Target, hydroxyphenylacetyl-CoA thioesterase PaaI from Actinomycetes: MTTPTLPPATQDLLTRDHCARTNGITVHEAGPGYSLLSMTVRPDMLNSHGICHGGLIFLLADTALAYAANDGAVPTVSTGASILYLSPARPGDTLTAACRATHQGPKAGVYDVTVTAQDNTTIATFRGQSLRTGSVTRDR

Starting minibinder: SVVVPVLNNAEALVAFRLARRLLEERLGAMVTGPDFVTEGGRLVGLEIFPRPPGVEDDDDSEEAREARAETAERAEDVAREVEAALAERRRAQ

Structure prediction before any mutation:
């Protein structure tokens, strides 16, 4: 696997993303309206049934949205999302999230994320909305 | 859009990186994907969405439609190259 340089905006966000770091989320690719991330399921991520907590799968997908939406100088946040869990994720699984923008308006964007495991199983589908909140536009 | 068959997530990442590089270098095209292609709840491919430079998704002009069609045709060539590169990578491993 090659290790291409992530965009400067992405690198800057990563320096402040303590939550992604603490949970072992890796950003492999990010750019305007897209991202690819992964997370390995650790034993401390399991729910009472011994499978990866749905909240952490949501975290991975929501983080993928954040990096797809924050590709420049305008801060962008999640404003709503839904997720459907299709198969359990188990200890040792490496989950990969692929995020794509399906709509990008002046203030809001809509993003689809598909999460798969290393054995190709589809773990979850996610759709979220973003909102641009930055003040950089006053400098144009 | 174009689809590259992949064996797993690792191949999907390699495919995306190579496809993005080729599309940018040869066409100046932007990439707005990727998306995982699944069958029966399983990953089988990677869909990539190239967009010609300076053309927005909601631009319906004839010029925009022609640019998207040209980009799509050339992206098929890129997809075949990426698929071949994945096959070479499998043999080298």
């Amino acid at each position: 696997m090659t290790t291409p340089t992530l965009p400067p905006a992405t690198q800057d966000l990563l320096t402040r993303d303590h939550c992604a770091r603490t949970n072992g989320i890796t950003v492999h690719e990010a750019g305007p309206g897209y991202s690819l991330l992964s997370m390995t399921v650790r034993p401390d991520m399991l729910n009472s049934h011994g499978i990866c907590h749905g909240g952490l799968i949501f975290l991975l997908a929501d983080t993928a949205l954040a990096y797809a939406a924050n590709d420049g100088a305008v801060p962008t946040v999640s404003t709503g999302a839904s997720i459907l869990y299709l198969s359990p994720a188990r200890p040792g699984d490496t989950l990969t999230a692929a995020c794509r923008a399906t709509h990008q308006g002046p203030k809001a964007g809509v993003y689809d994320v598909t999460v798969t495991a290393q054995d190709n199983t589809t773990i979850a589908t996610f759709r979220g909305q973003s909102l641009r909140t930055g003040s950089v536009t006053r400098d144009r | 859009s174009v689809v590259v068959p992949v064996l797993n997530n690792a191949e999907a990442l390699v495919a995306f990186r190579l496809a993005r590089r080729l599309l940018e270098e040869r066409l100046g095209a932007m990439v707005t994907g990727p998306d995982f292609v699944t069958e029966g709840g399983r990953l089988v491919g990677l869909e990539i969405f190239p967009r010609p430079p300076g053309v927005e998704d909601d631009d319906d002009s004839e010029e925009a439609r022609e640019a998207r069609a040209e980009t799509a045709e050339r992206a098929e060539d890129v997809a075949r190259e990426v698929e071949a590169a994945l096959a070479e990578r499998r043999r080298a491993q």

Every structure, gain, loss and tie described here is computed rather than measured.

## Mutant 1

Binder Arg17 and Arg20 form salt bridges with target Glu29, while binder Leu43 pairs backbones with target Asn120. Is the p.Arg17Glu, p.Arg20Asn, p.Leu43Tyr mutant predicted to bind more tightly than the starting design?

Result: No, far less tightly, so the starting design remains the running best. No reliable binding pose emerges. Losing positive charge beside Glu29 is a plausible cause, though the mutations are not separated.

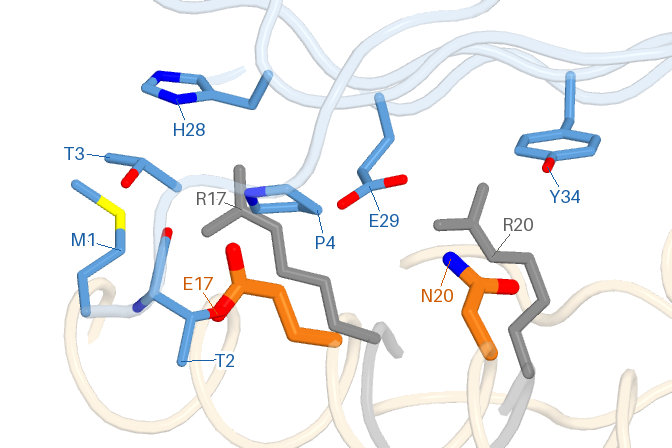
Mutations p.Arg17Glu and p.Arg20Asn are overlaid on the earlier pose near target Glu29, with old side chains gray, new ones orange and target residues blue. Dashes in these pictures mark polar contacts in a single prediction; the discussion ignores those that don't recur across predictions.

## Mutant 2

Binder Leu13, in the first helix, rests against target His28. Can p.Leu13His out-bind the running best in the prediction?

Result: No, it falls far short. Its placement is uncertain, but polar histidine may be a poor substitute for leucine's hydrophobic packing.

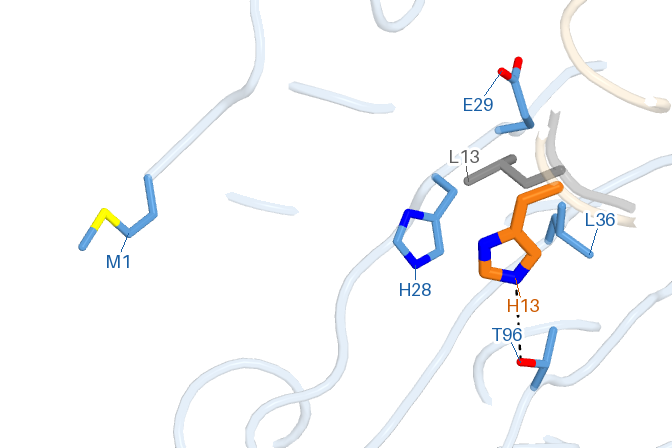
Mutation p.Leu13His appears with target His28 and Leu36.

## Mutant 3

Binder Leu13 meets target His28, and binder Gly33 grazes target Tyr34, Cys99 and Arg100. If I introduce p.Leu13Ala and p.Gly33Asn, does predicted binding go down?

Result: Yes, it drops sharply, leaving no dependable pose. Alanine may be too short to pack, or asparagine may crowd the target.

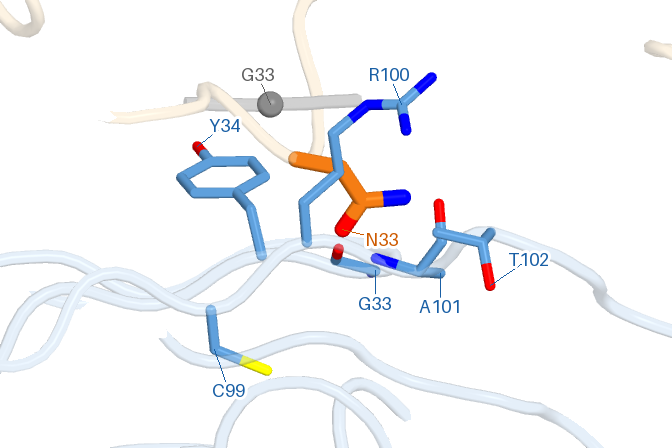
Mutation p.Gly33Asn is overlaid on the earlier pose near target Tyr34 and Arg100.

## Mutant 4

Binder Arg17 contacts target Pro4, His28 and Glu29; binder Pro34 lies against target Tyr34 and Leu36; binder Arg42 reaches target Asp119 and Asn120. Is the p.Arg17Ala, p.Pro34Ser, p.Arg42Asp mutant expected to bind more tightly than the running best?

Result: No; predicted binding is much weaker. The pose is unresolved, and lost charge pairing, hydrogen bonding or packing could each contribute.

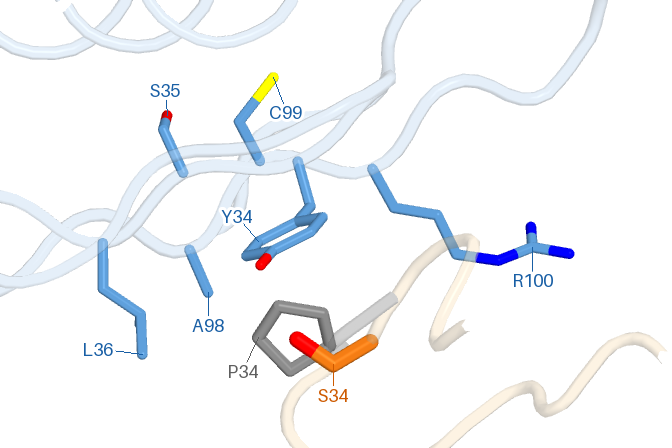
Mutation p.Pro34Ser is overlaid on the earlier pose near target Tyr34 and Leu36.

## Mutant 5

Binder Phe16 spreads across target Glu29, Tyr34 and Leu36. Does p.Phe16Val give tighter modelled binding than the running best?

Result: No, far weaker, with no convincing placement. Valine is still hydrophobic, which suggests that the ring's reach and shape matter.

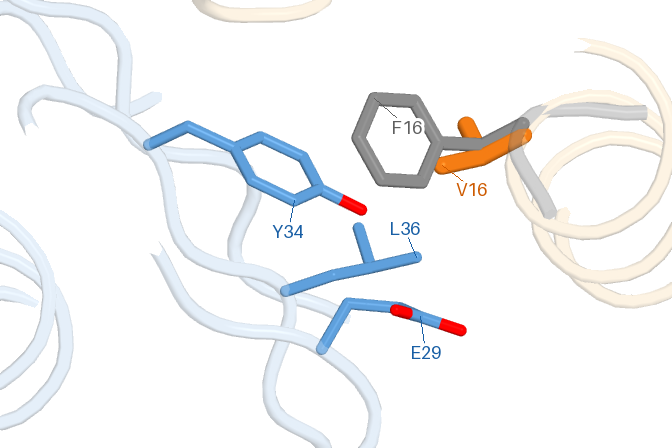
Mutation p.Phe16Val is shown with target Glu29, Tyr34 and Leu36.

## Mutant 6

Binder Asn9 hydrogen-bonds to target Thr96, Thr116 and the Ala117 backbone, while binder Leu18 and Gly40 make no lasting contact. Can p.Asn9Pro with p.Leu18Met and p.Gly40Asp out-bind the running best?

Result: Yes, it is predicted to, and all three mutations carry forward. Pro9 nestles against target Thr96, Thr116, Ala117 and Gln118, and binder Leu43 now reaches target Thr116. Met18 and Asp40 stay off the interface. Proline may suit the start of this helix, though its contribution is not isolated.

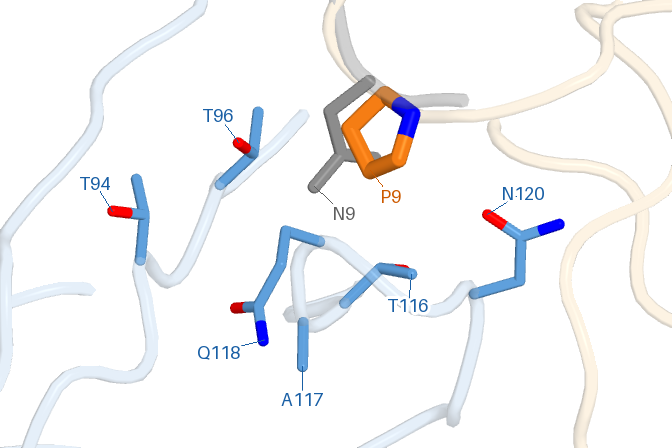
Mutation p.Asn9Pro appears with target Thr96, Thr116, Ala117 and Gln118.

## Mutant 7

Binder Phe36 extends from a strand onto target Leu36, Thr96, Ala98, Thr114 and Thr116. If I introduce p.Phe36Trp, does computed binding go down?

Result: Yes, it drops. Tryptophan adds a hydrogen bond to Thr116 but loses touch with Thr96. The larger ring probably fits this patch less well.

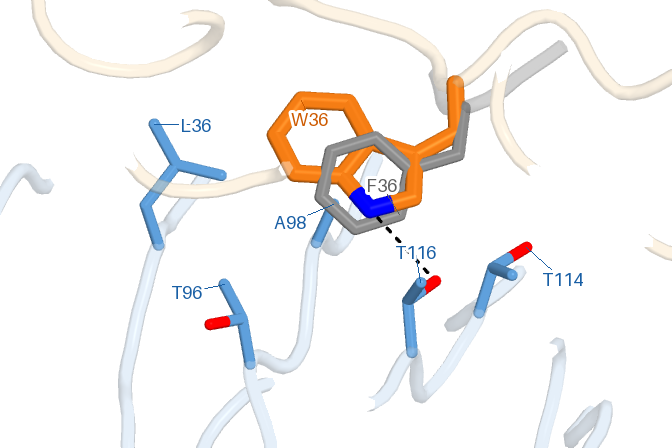
Mutation p.Phe36Trp is shown with target Thr96, Ala98 and Thr116.

## Mutant 8

Binder Arg20 now hydrogen-bonds to target Tyr34 as well as pairing with target Glu29. Is the p.Arg20Tyr mutant predicted to bind more tightly than the running best?

Result: No; it is far weaker and finds no trustworthy pose. A likely reason is that neutral tyrosine cannot form the salt bridge.

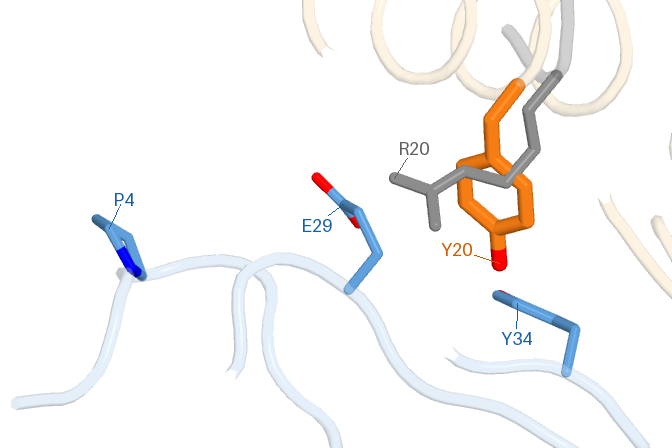
Mutation p.Arg20Tyr appears with target Glu29 and Tyr34.

## Mutant 9

Binder Arg20 again starts out engaging target Glu29 and Tyr34. Does p.Arg20Glu give tighter predicted binding than the running best?

Result: No, much weaker. The new contacts are uncertain, but glutamate would probably repel Glu29. Both single replacements point to a need for positive charge.

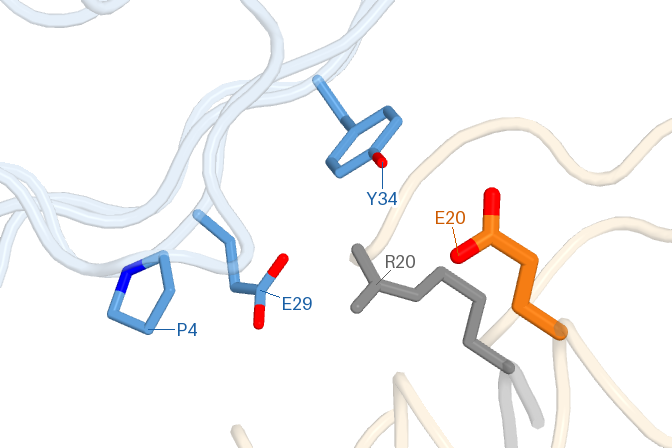
Mutation p.Arg20Glu is drawn with target Glu29 and Tyr34.

## Mutant 10

Binder Pro9 sits against target Thr96 and Thr116 through Gln118, while binder Arg42 hydrogen-bonds to the backbone of target Asp119. Can p.Pro9Glu with p.Arg42Asp out-bind the running best?

Result: No, predicted binding falls far short, without a clear pose. New acids near Asp119 may be repelled, or the loss of proline's packing may matter.

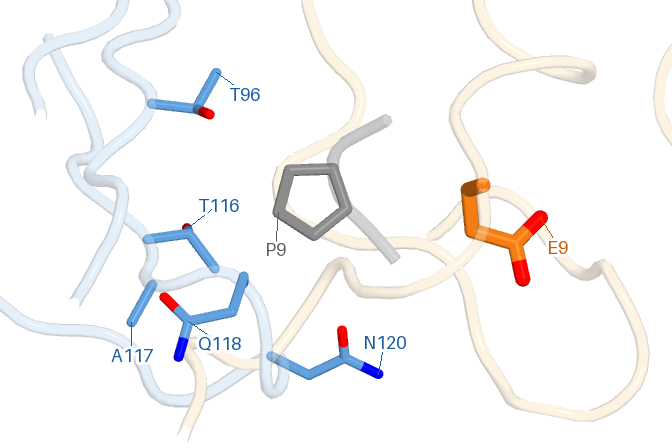
Mutation p.Pro9Glu is overlaid on the earlier pose near target Thr96 and Thr116.

## Mutant 11

Binder Ala10 and Glu83, in the first and second helices, have no stable target contact. If I introduce p.Ala10Glu and p.Glu83Gln, does predicted binding go down?

Result: No, it goes up, and both mutations join the running best. Neither new residue engages the target, so contacts do not explain the gain.

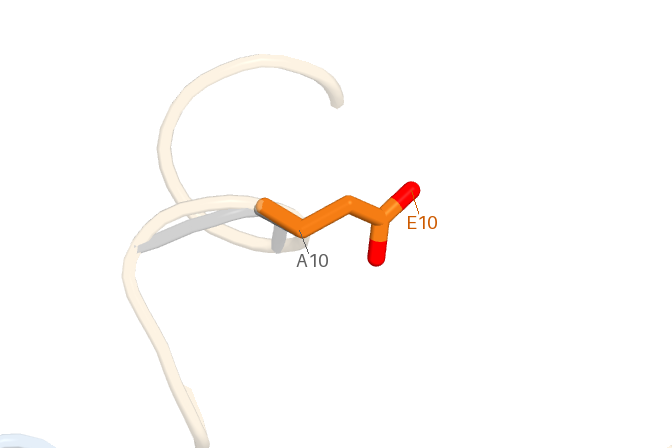
Mutation p.Ala10Glu is shown with no target residue close enough to draw.

## Mutant 12

Binder Pro50, in the third strand, has no regular partner on the target. Is the p.Pro50Tyr mutant expected to bind more tightly than the running best?

Result: Yes, predicted binding is tighter, and the mutation is kept. Tyr50 also stays off the interface, but binder Met30 now meets target Pro32, and binder Val31 meets target Tyr34. Removing a strand proline may let the sheet settle closer.

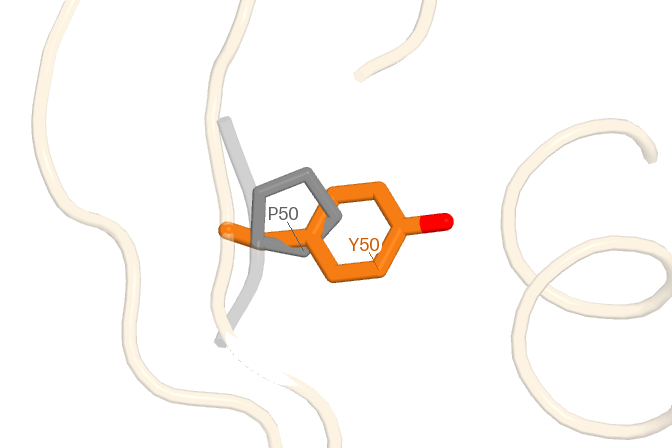
Mutation p.Pro50Tyr appears with no target residue in drawing range.

## Mutant 13

Binder Gly33 brushes target Tyr34 and Arg100; binder Pro34 touches target Tyr34 and Leu36; binder Phe36 covers target Ala98 and nearby threonines. Does combining p.Gly33Tyr, p.Pro34Ile and p.Phe36Lys give tighter modelled binding than the running best?

Result: No, far weaker, and the binder cannot be placed reliably. Added bulk or a buried lysine charge could disrupt this strand's fit.

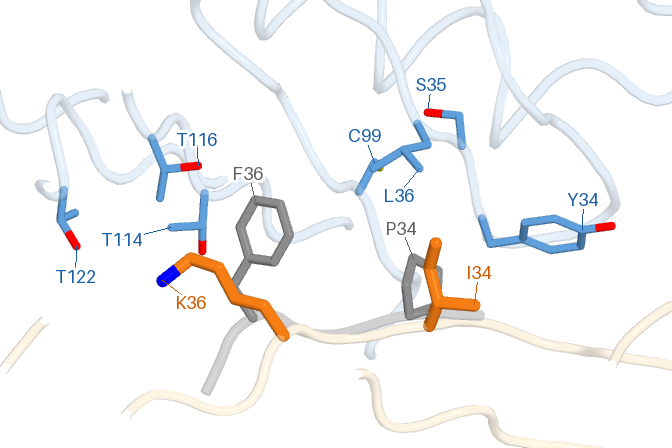
Mutations p.Pro34Ile and p.Phe36Lys appear with target Tyr34, Leu36 and Thr114.

## Mutant 14

Binder Glu24 skims target Tyr34, binder Asp35 forms a salt bridge with target Arg100, and binder Gly41 hydrogen-bonds through its backbone to target Thr122. Can p.Glu24Trp with p.Asp35Arg and p.Gly41Ser out-bind the running best?

Result: No, it ties in the prediction and is not kept. Ser41 preserves the backbone bonds, while Trp24 and Arg35 make no lasting contact. Binder Arg20 loses its bond to target Tyr34, and binder Met30 leaves target Pro32. The lost contacts appear dispensable, unless opposing effects cancel.

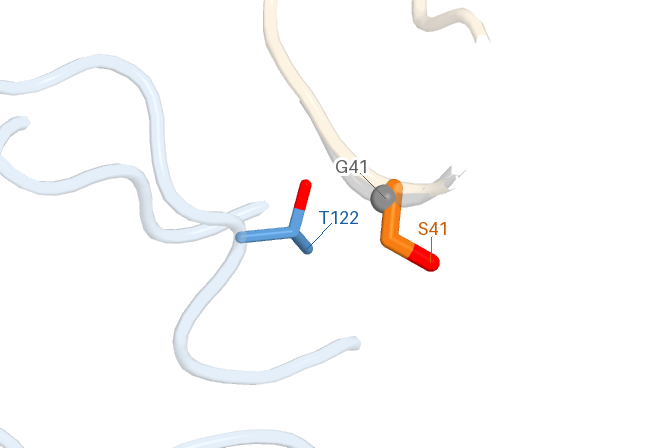
Mutation p.Gly41Ser is shown with target Thr122.

## Mutant 15

Binder Glu24, on the first helix, only grazes target Tyr34. If I introduce p.Glu24Asp, does computed binding go down?

Result: No, it holds steady, and the running best stands. Asp24 has no stable contact, and binder Met30 again leaves target Pro32, suggesting that both contacts are peripheral.

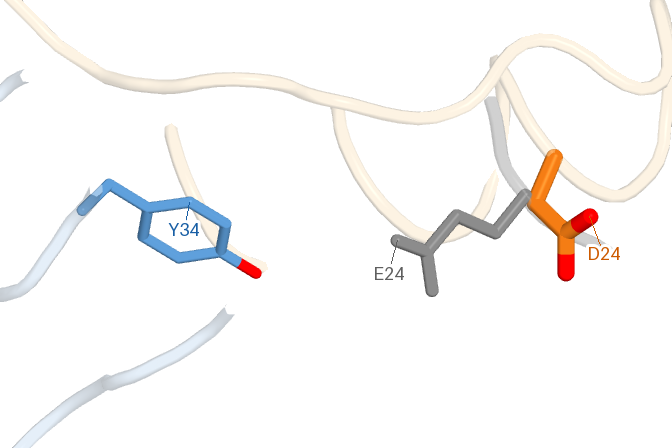
Mutation p.Glu24Asp appears with target Tyr34.

## Mutant 16

Binder Phe16 covers target Glu29, Tyr34 and Leu36; binder Arg17 bonds to target Glu29 and the His28 backbone; binder Val31 touches target Tyr34. Is the p.Phe16Arg, p.Arg17Ala, p.Val31Ile mutant predicted to bind more tightly than the running best?

Result: No; it is much weaker, with no credible pose. Losing the ring and the salt bridge could explain this, though no single mutation can be blamed.

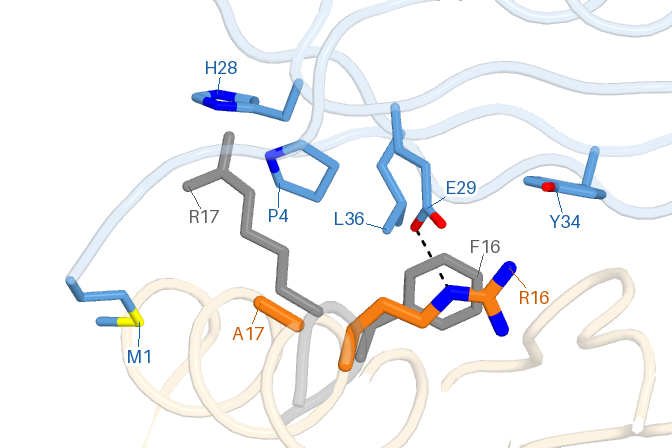
Mutations p.Phe16Arg and p.Arg17Ala appear with target His28, Glu29 and Tyr34.

## What this target wants

The overall best carries p.Asn9Pro, p.Ala10Glu, p.Leu18Met, p.Gly40Asp, p.Pro50Tyr and p.Glu83Gln, and is predicted to bind far better than the start: SVVVPVLNPEEALVAFRMARRLLEERLGAMVTGPDFVTEDGRLVGLEIFYRPPGVEDDDDSEEAREARAETAERAEDVAREVQAALAERRRAQ

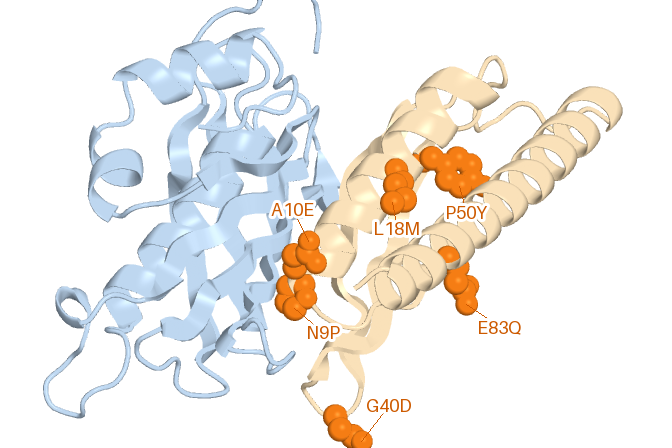
The final complex shows the target in pale blue, the binder in pale orange and changed side chains as orange spheres.

On the binder's first helix, the predictions favor hydrophobic Leu13 and aromatic Phe16 over the target patch of His28, Tyr34 and Leu36. They also favor positive charge facing target Glu29, from Arg20 and probably Arg17. Compact Pro9 appears to suit target Thr96 and Thr116, although it is never tested alone.

In and around the binder's sheet, they favor phenylalanine over tryptophan at 36, and tyrosine over proline at 50, away from the interface. The best design also retains small Gly33, compact Pro34, and backbone pairing from Gly41 and Leu43 to target Thr122 and Asn120.

The predictions argue against histidine at binder position 13, a smaller side chain at 16, and loss of positive charge at 20. Combined mutations suggest, less firmly, avoiding acids at 9 and 42, bulk at 33 and charge at 36.